# Editing a minibinder against a Nitrobacter STAS/SEC14 domain-containing protein

The target was a STAS/SEC14 domain-containing protein from an unclassified Nitrobacter, and the starting design was a 64-residue helical minibinder.

Target sequence: MIGADLKLITRMRTFGSYAWHSMKSIRVSEVIEILPSPDNVFAIHVSGRLTGEDYDRMLAAIEAKLKAHERIFMFVDMIGFDDMTAEAFRKDISYSFGKLGEWHRFARNALVTDKQWMKLLAKAAALFLPQLQIQTFEPSDRDAAWAWLTGASSSRPTSG

Starting design: NKLIKKVEETLLKLFEKGKAKHFFFFGDYFIVAAILKFLEKSDDESEDKIDAVIELIEEIFENP

Predicted complex (target, then binder):
Amino acid sequence: MIGADLKLITRMRTFGSYAWHSMKSIRVSEVIEILPSPDNVFAIHVSGRLTGEDYDRMLAAIEAKLKAHERIFMFVDMIGFDDMTAEAFRKDISYSFGKLGEWHRFARNALVTDKQWMKLLAKAAALFLPQLQIQTFEPSDRDAAWAWLTGASSSRPTSG
Amino acid sequence: NKLIKKVEETLLKLFEKGKAKHFFFFGDYFIVAAILKFLEKSDDESEDKIDAVIELIEEIFENP
């Protein structure tokens, strides 16, 4: 009963490949990237598959802004967003329903997206929640989104 | 609340079908806005109003 154990040699080779892939994946593993922003602005870039843990990190950052400010502005870049886990989805629903009556605290909301249905939803929401301003921006118009959020005030029609 | 429960059930069904994967915090503004508007106009949740909201949600997510 003599067996040659080649698994040890294979594991050494696999370890080298694993280290290489780990280095390459470091840049790609960030699903949530909190962006630099003024103190009263929450800014985020979302890419890939949003997990429950990722959602928890996003919520903690949002809540920190709300603790410091009665009203905040939101910059949400969703171009790279693919989907979410069931856990993240349940947290999203729970947070949204838990914020009923507090939606006025999200005063301006810029969504960077190329999705037509988001543009329709933003228009519909504006009709029902006049204290909540939502605008969508093409990825090429990120600078316009920032100008709208940070003090240009040009996107809020006061005359009609 | 009957409307909120129905909306939650509908969203979970759509998620299981793979239809609600892009439903994200700000992607549900229309749903929240519709719920708030419905609650403002009525103390009693009529079945017809609930069904109309559910059908709209399903239409948005089945295929835009």

The target site spanned helices, strands and loops. It was largely hydrophobic and rich in aromatic residues, with polar groups such as D92, S96 and N109 among them. All structures and outcomes here were computed, and none was tested experimentally.

Each mutant was made from the running best and compared with it. The starting design held that role first, although the calculation could not place it reliably on the target. Edits always refer to binder residues.

## Mutant 1

F15M + F25N + F30W was predicted to diminish binding. It replaced a helix 1 ring with a flexible chain, made a loop position polar and enlarged a helix 3 ring. Neither design docked convincingly, so contacts could not explain the loss.

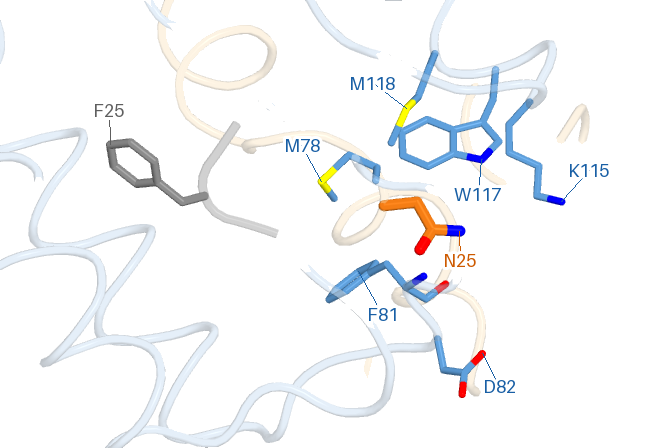
F25N near target M78, F81 and W117, with the old binder overlaid on the new pose; old side chains are gray, new ones orange and target residues blue. Each close-up shows one of several predicted models, with close polar atoms joined by dashes; some don't hold up in repeat predictions, and the text doesn't count them.

## Mutant 2

I4F + F24L left predicted binding about the same. Helix 1 gained an aromatic ring and the loop lost one, with both positions staying hydrophobic. The placement remained uncertain, and the edits were not kept.

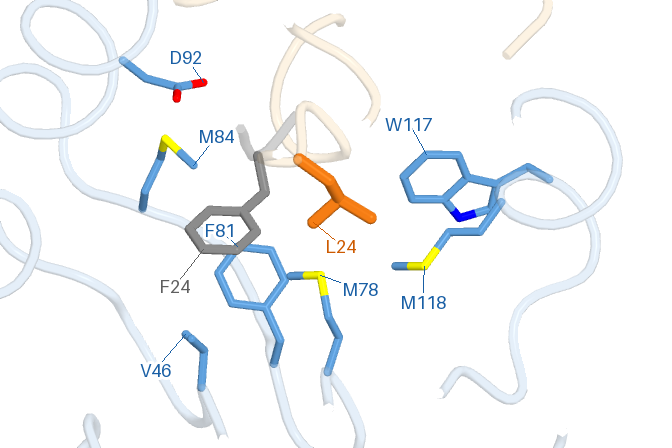
F24L with target V46, M78, F81 and M84.

## Mutant 3

F25N + D28R + Y29M was disfavored by the calculation. It removed rings from the loop and helix 3 and reversed the charge at position 28. Without a dependable pose, no single cause could be identified.

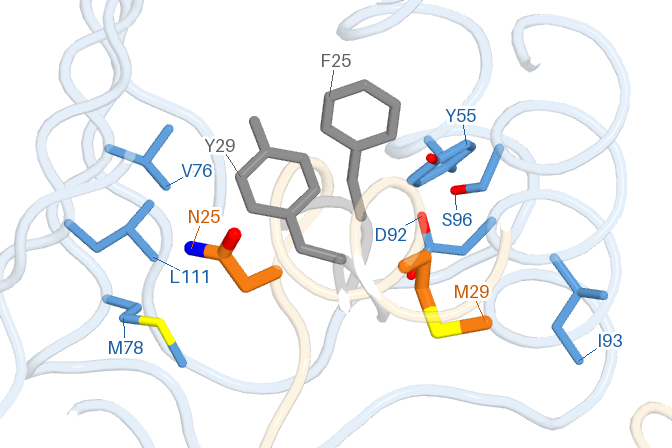
F25N + Y29M with target Y55, V76, M78 and S96.

## Mutant 4

F15M + Y29F + A33V gave a poorer predicted binder. Besides losing the ring at position 15, it shed a hydroxyl and gained a branched side chain in helix 3. No trustworthy interface emerged to interpret.

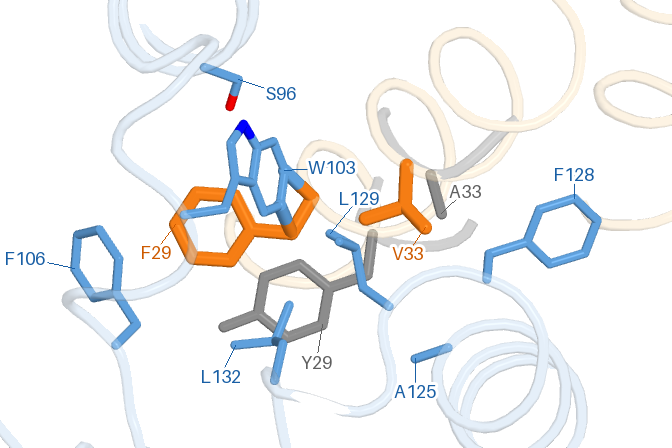
Y29F + A33V with target W103, F106, F128 and L129.

## Mutant 5

With A20E + Y29S, the binder was predicted to bind more weakly. Helix 2 gained an acid, and a large helix 3 ring became a small polar group. Lost hydrophobic surface may have mattered, but the docking was too uncertain to tell.

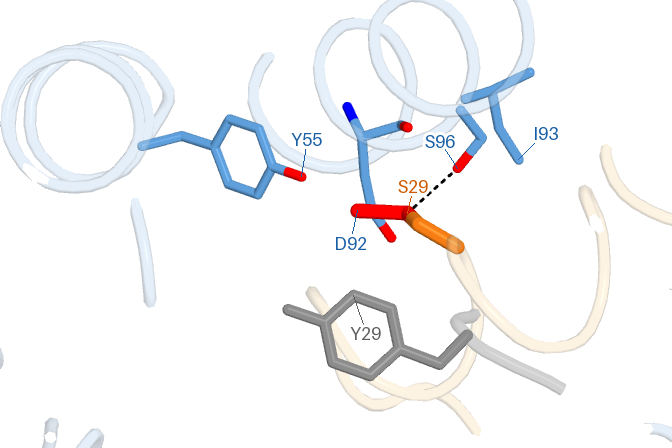
Y29S near target Y55, D92, I93 and S96, with the old binder overlaid on the new pose.

## Mutant 6

The calculation disfavored F15M + F24Y + D28Y. Tyrosines added a hydroxyl in the loop and replaced an acid in helix 3, without settling the pose. Every mutant carrying F15M had fared worse, though always alongside other edits.

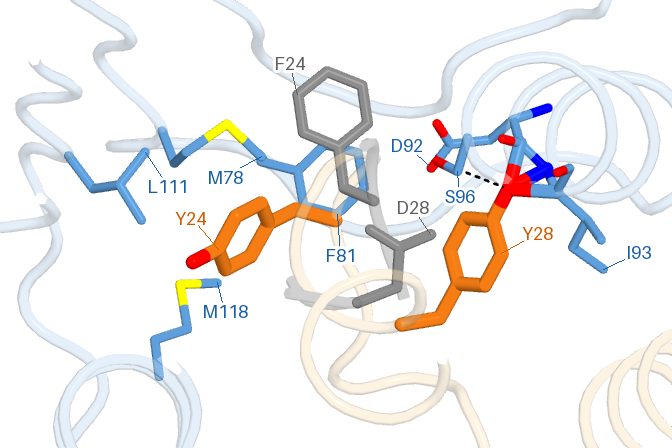
F24Y + D28Y with target M78, F81, D92 and S96.

## Mutant 7

E8L + K21E + A33L was predicted to diminish binding. It put leucines in helices 1 and 3 and reversed a charge in helix 2. The binder still lacked a reliable placement, so the starting design remained the running best.

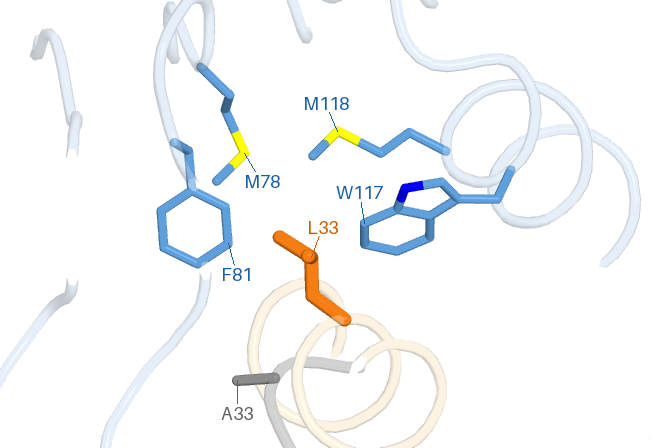
A33L near target M78, F81 and W117, with the old binder overlaid on the new pose.

## Mutant 8

H22K + A33G was predicted to boost binding and became the running best. A credible pose now appeared. K22, in helix 2, rested against target W117, while G33, in helix 3, only grazed target F128 and L129.

Lysine's long hydrocarbon stem can lie along a tryptophan ring, and glycine may have let helix 3 approach more closely. Because the edits came together, neither could claim the gain.

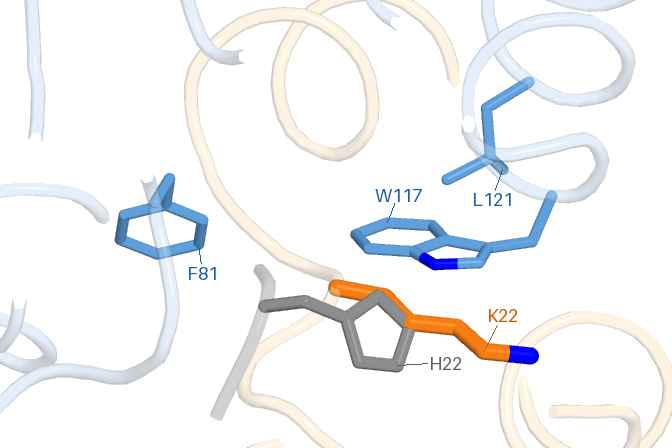
H22K with target F81, W117 and L121.

## Mutant 9

A20S + G33A made a poorer predicted binder, and the pose became unreliable again. A20, in helix 2, had touched target F89, a ring better suited to a methyl than a hydroxyl. Restoring alanine at position 33 may also have crowded target F128 and L129.

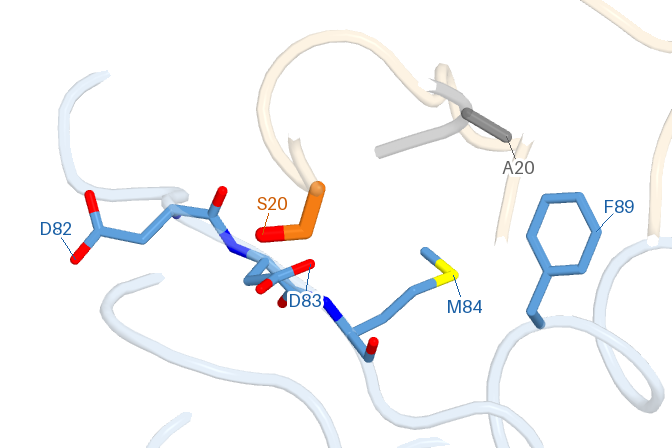
A20S near target D82, M84 and F89, with the mutant overlaid on the earlier design's pose.

## Mutant 10

L12D + F24I + F25L was predicted to bind more weakly, with no dependable pose. L12, in helix 1, had lain against target F89 and R90. In the loop, F24 had nestled among target L50, Y55, M58, M78, F81 and M84, and F25 against M58, I62 and M74. Smaller side chains may have underfilled this pocket, while aspartate would have suited target F89 poorly.

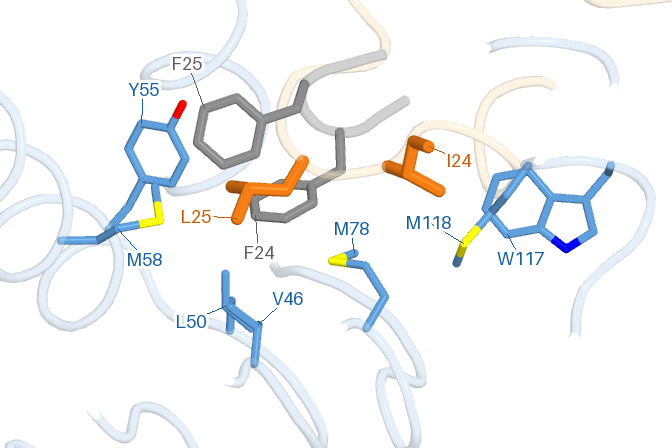
F24I + F25L with target L50, Y55, M58 and M78.

## Mutant 11

Y29E + G33F + K37L, all in helix 3, was disfavored by the calculation and left the docking uncertain. Y29 had hydrogen-bonded to target N109 and contacted W103, L129 and I134, while K37 had leaned on target F128. A charge in tyrosine's greasy surroundings, or a ring in glycine's place, could plausibly have disrupted the fit.

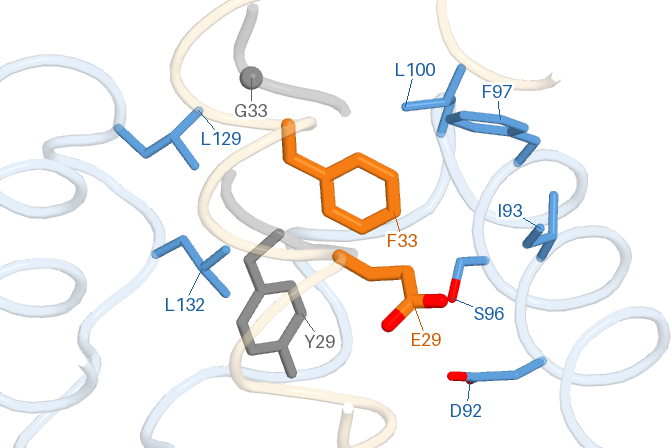
Y29E + G33F with target S96, F97, L129 and L132.

## Mutant 12

L12Y + F23A + F26Y was predicted to bind much more tightly and became the running best. Y12 kept leucine's contacts with target F89 and R90 and also reached I93. Y26, in helix 3, retained target N109, L111 and I134, added V76, and hydrogen-bonded to N109. Shrinking F23 in helix 2 gave up target F89 for a glancing contact with D92.

Elsewhere, binder K21 gained target F81 and a hydrogen bond to the D82 backbone, K22 reached target L121, and F15 lost target M84. Pairing a hydroxyl with asparagine in a hydrophobic pocket was an appealing explanation, but no edit was isolated.

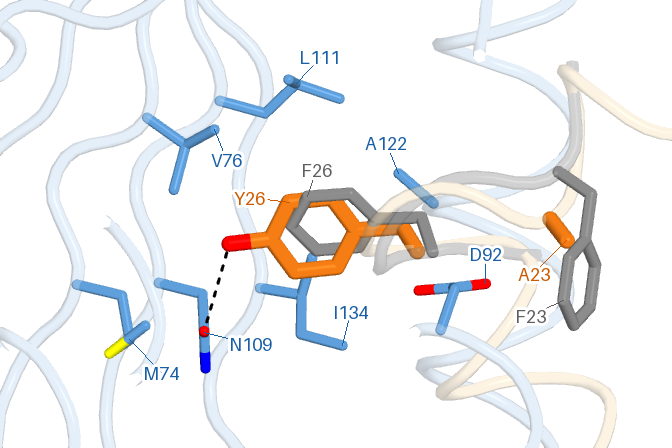
F26Y + F23A with target V76, D92, N109 and L111.

## Mutant 13

G27A + D28N was strongly disfavored by the calculation, and the binder lost its well-defined pose. In helix 3, G27 had skimmed target L121, and D28 had hydrogen-bonded to target S96 while sitting near the like-charged D92. Removing that repulsion might have seemed helpful, but the added methyl may have lacked room, or asparagine may have partnered serine less well.

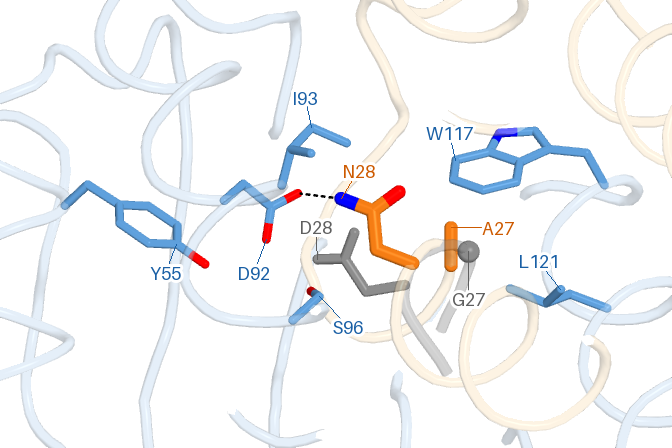
D28N + G27A with target D92, S96 and L121.

## Mutant 14

Y12W + A52K produced a better predicted binder, which became the running best. W12 met the same target residues as tyrosine had: F89, R90 and I93. Position 52, in helix 4, had no persistent target contact before or after. The broader indole may have covered its patch more fully, though an indirect effect of K52 could not be excluded.

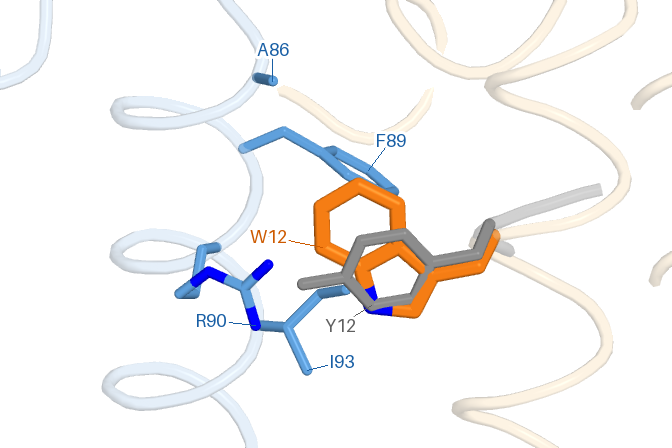
Y12W with target A86, F89, R90 and I93.

## Mutant 15

F15Y + Y29M was predicted to diminish binding greatly. Y15 preserved contacts with target T85, A86 and F89 and added hydrogen bonds to the M84 and A86 backbone. M29 kept target W103 and F106 but lost L129, L132 and the hydrogen bond to N109, instead bonding through its backbone to S96.

The pose shifted, separating binder V7 from target F97 and breaking K21's bond to target D82. The new hydrogen bonds apparently did not compensate.

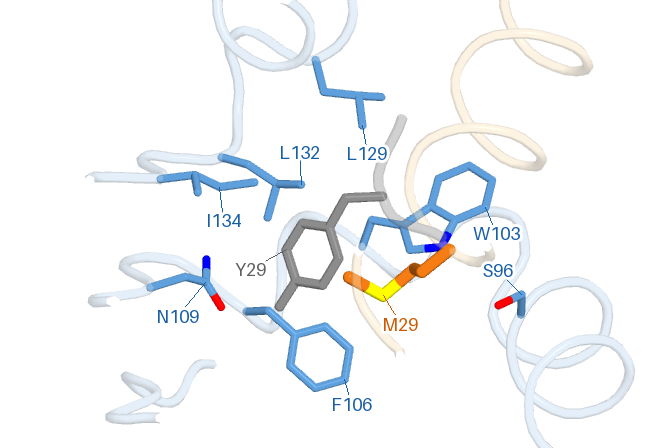
Y29M with target S96, W103, F106 and N109.

## Mutant 16

F15Y + D28G + Y29M was a far poorer predicted binder. Y15 hydrogen-bonded to target R49 and the A86 backbone. G28 traded aspartate's bond to target S96 for a backbone bond to D92, and M29 again lost target N109.

In the displaced pose, binder I4 and V7 left target F97, E8 left target I93, and K21 approached the like-charged target R49. Changes in helix 3 seemed to have unseated helix 1.

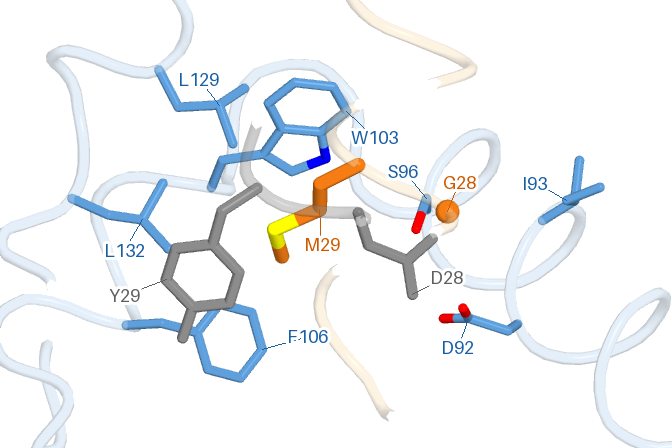
Y29M + D28G with target D92, S96, W103 and F106.

## Mutant 17

With K22V + A34L, the design was predicted to bind far more weakly. V22 still touched target W117 and L121, and L34, in helix 3, still touched target F128. However, binder Y26 gained target L121 while losing V76 and its hydrogen bond to N109, and F25 lost target I44. The reshaped side chains may have pulled these rings from their pockets.

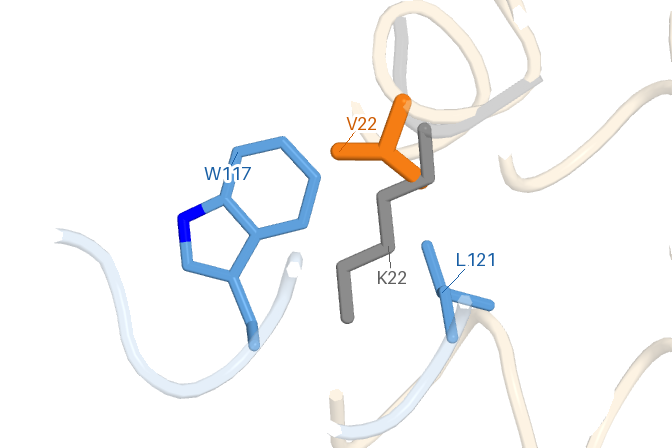
K22V with target W117 and L121.

## Mutant 18

The calculation strongly disfavored D28G + Y29M. As in mutant 16, the side-chain bonds from D28 to target S96 and from Y29 to target N109 vanished, the pose moved, and helix 1 lost target I93 and F97. F15Y was therefore unnecessary for a large loss. Y29M, shared with mutants 15 and 16, was the leading suspect, although it was never tested alone.

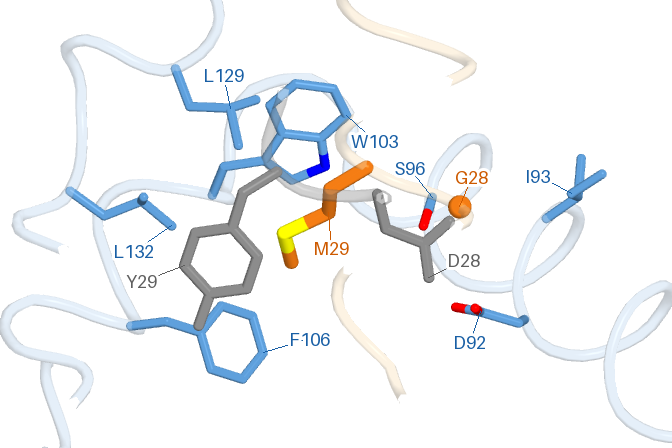
Y29M + D28G with target D92, S96, W103 and L129.

## The best design and what the target wants

Mutant 14 was best overall, carrying L12W + H22K + F23A + F26Y + A33G + A52K. It was predicted to bind far more tightly than the start, with a confidently modelled interface.

Final design: NKLIKKVEETLWKLFEKGKAKKAFFYGDYFIVGAILKFLEKSDDESEDKIDKVIELIEEIFENP

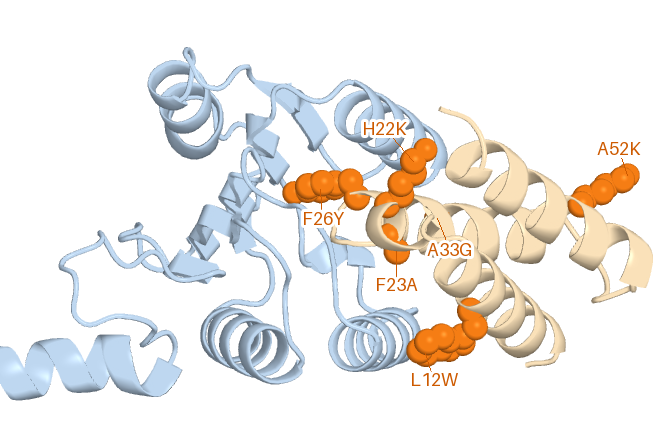
The final complex, with the target pale blue, the binder pale orange and side chains differing from the start as orange spheres.

The predictions favored an aromatic core. Binder F24 and F25 filled the hydrophobic pocket around target M58 and M78, and F30 covered target A124, A125 and F128. Tyrosines at binder positions 26 and 29 combined nonpolar packing with hydrogen bonds to target N109, while D28 bonded to target S96.

Around that core, the favored design placed a large aromatic at position 12 against target F89, R90 and I93, supported by L11 and F15, with I4 and V7 on target F97. Lysines at 21 and 22 lay against target W117, and positions 20, 23, 27, 33 and 34 stayed small.

The calculations argued against shrinking the core rings, replacing Y29 or D28, putting an acid at position 12, and enlarging positions 27, 33 or 34. Since every mutant combined edits, these preferences remained inferences about individual positions.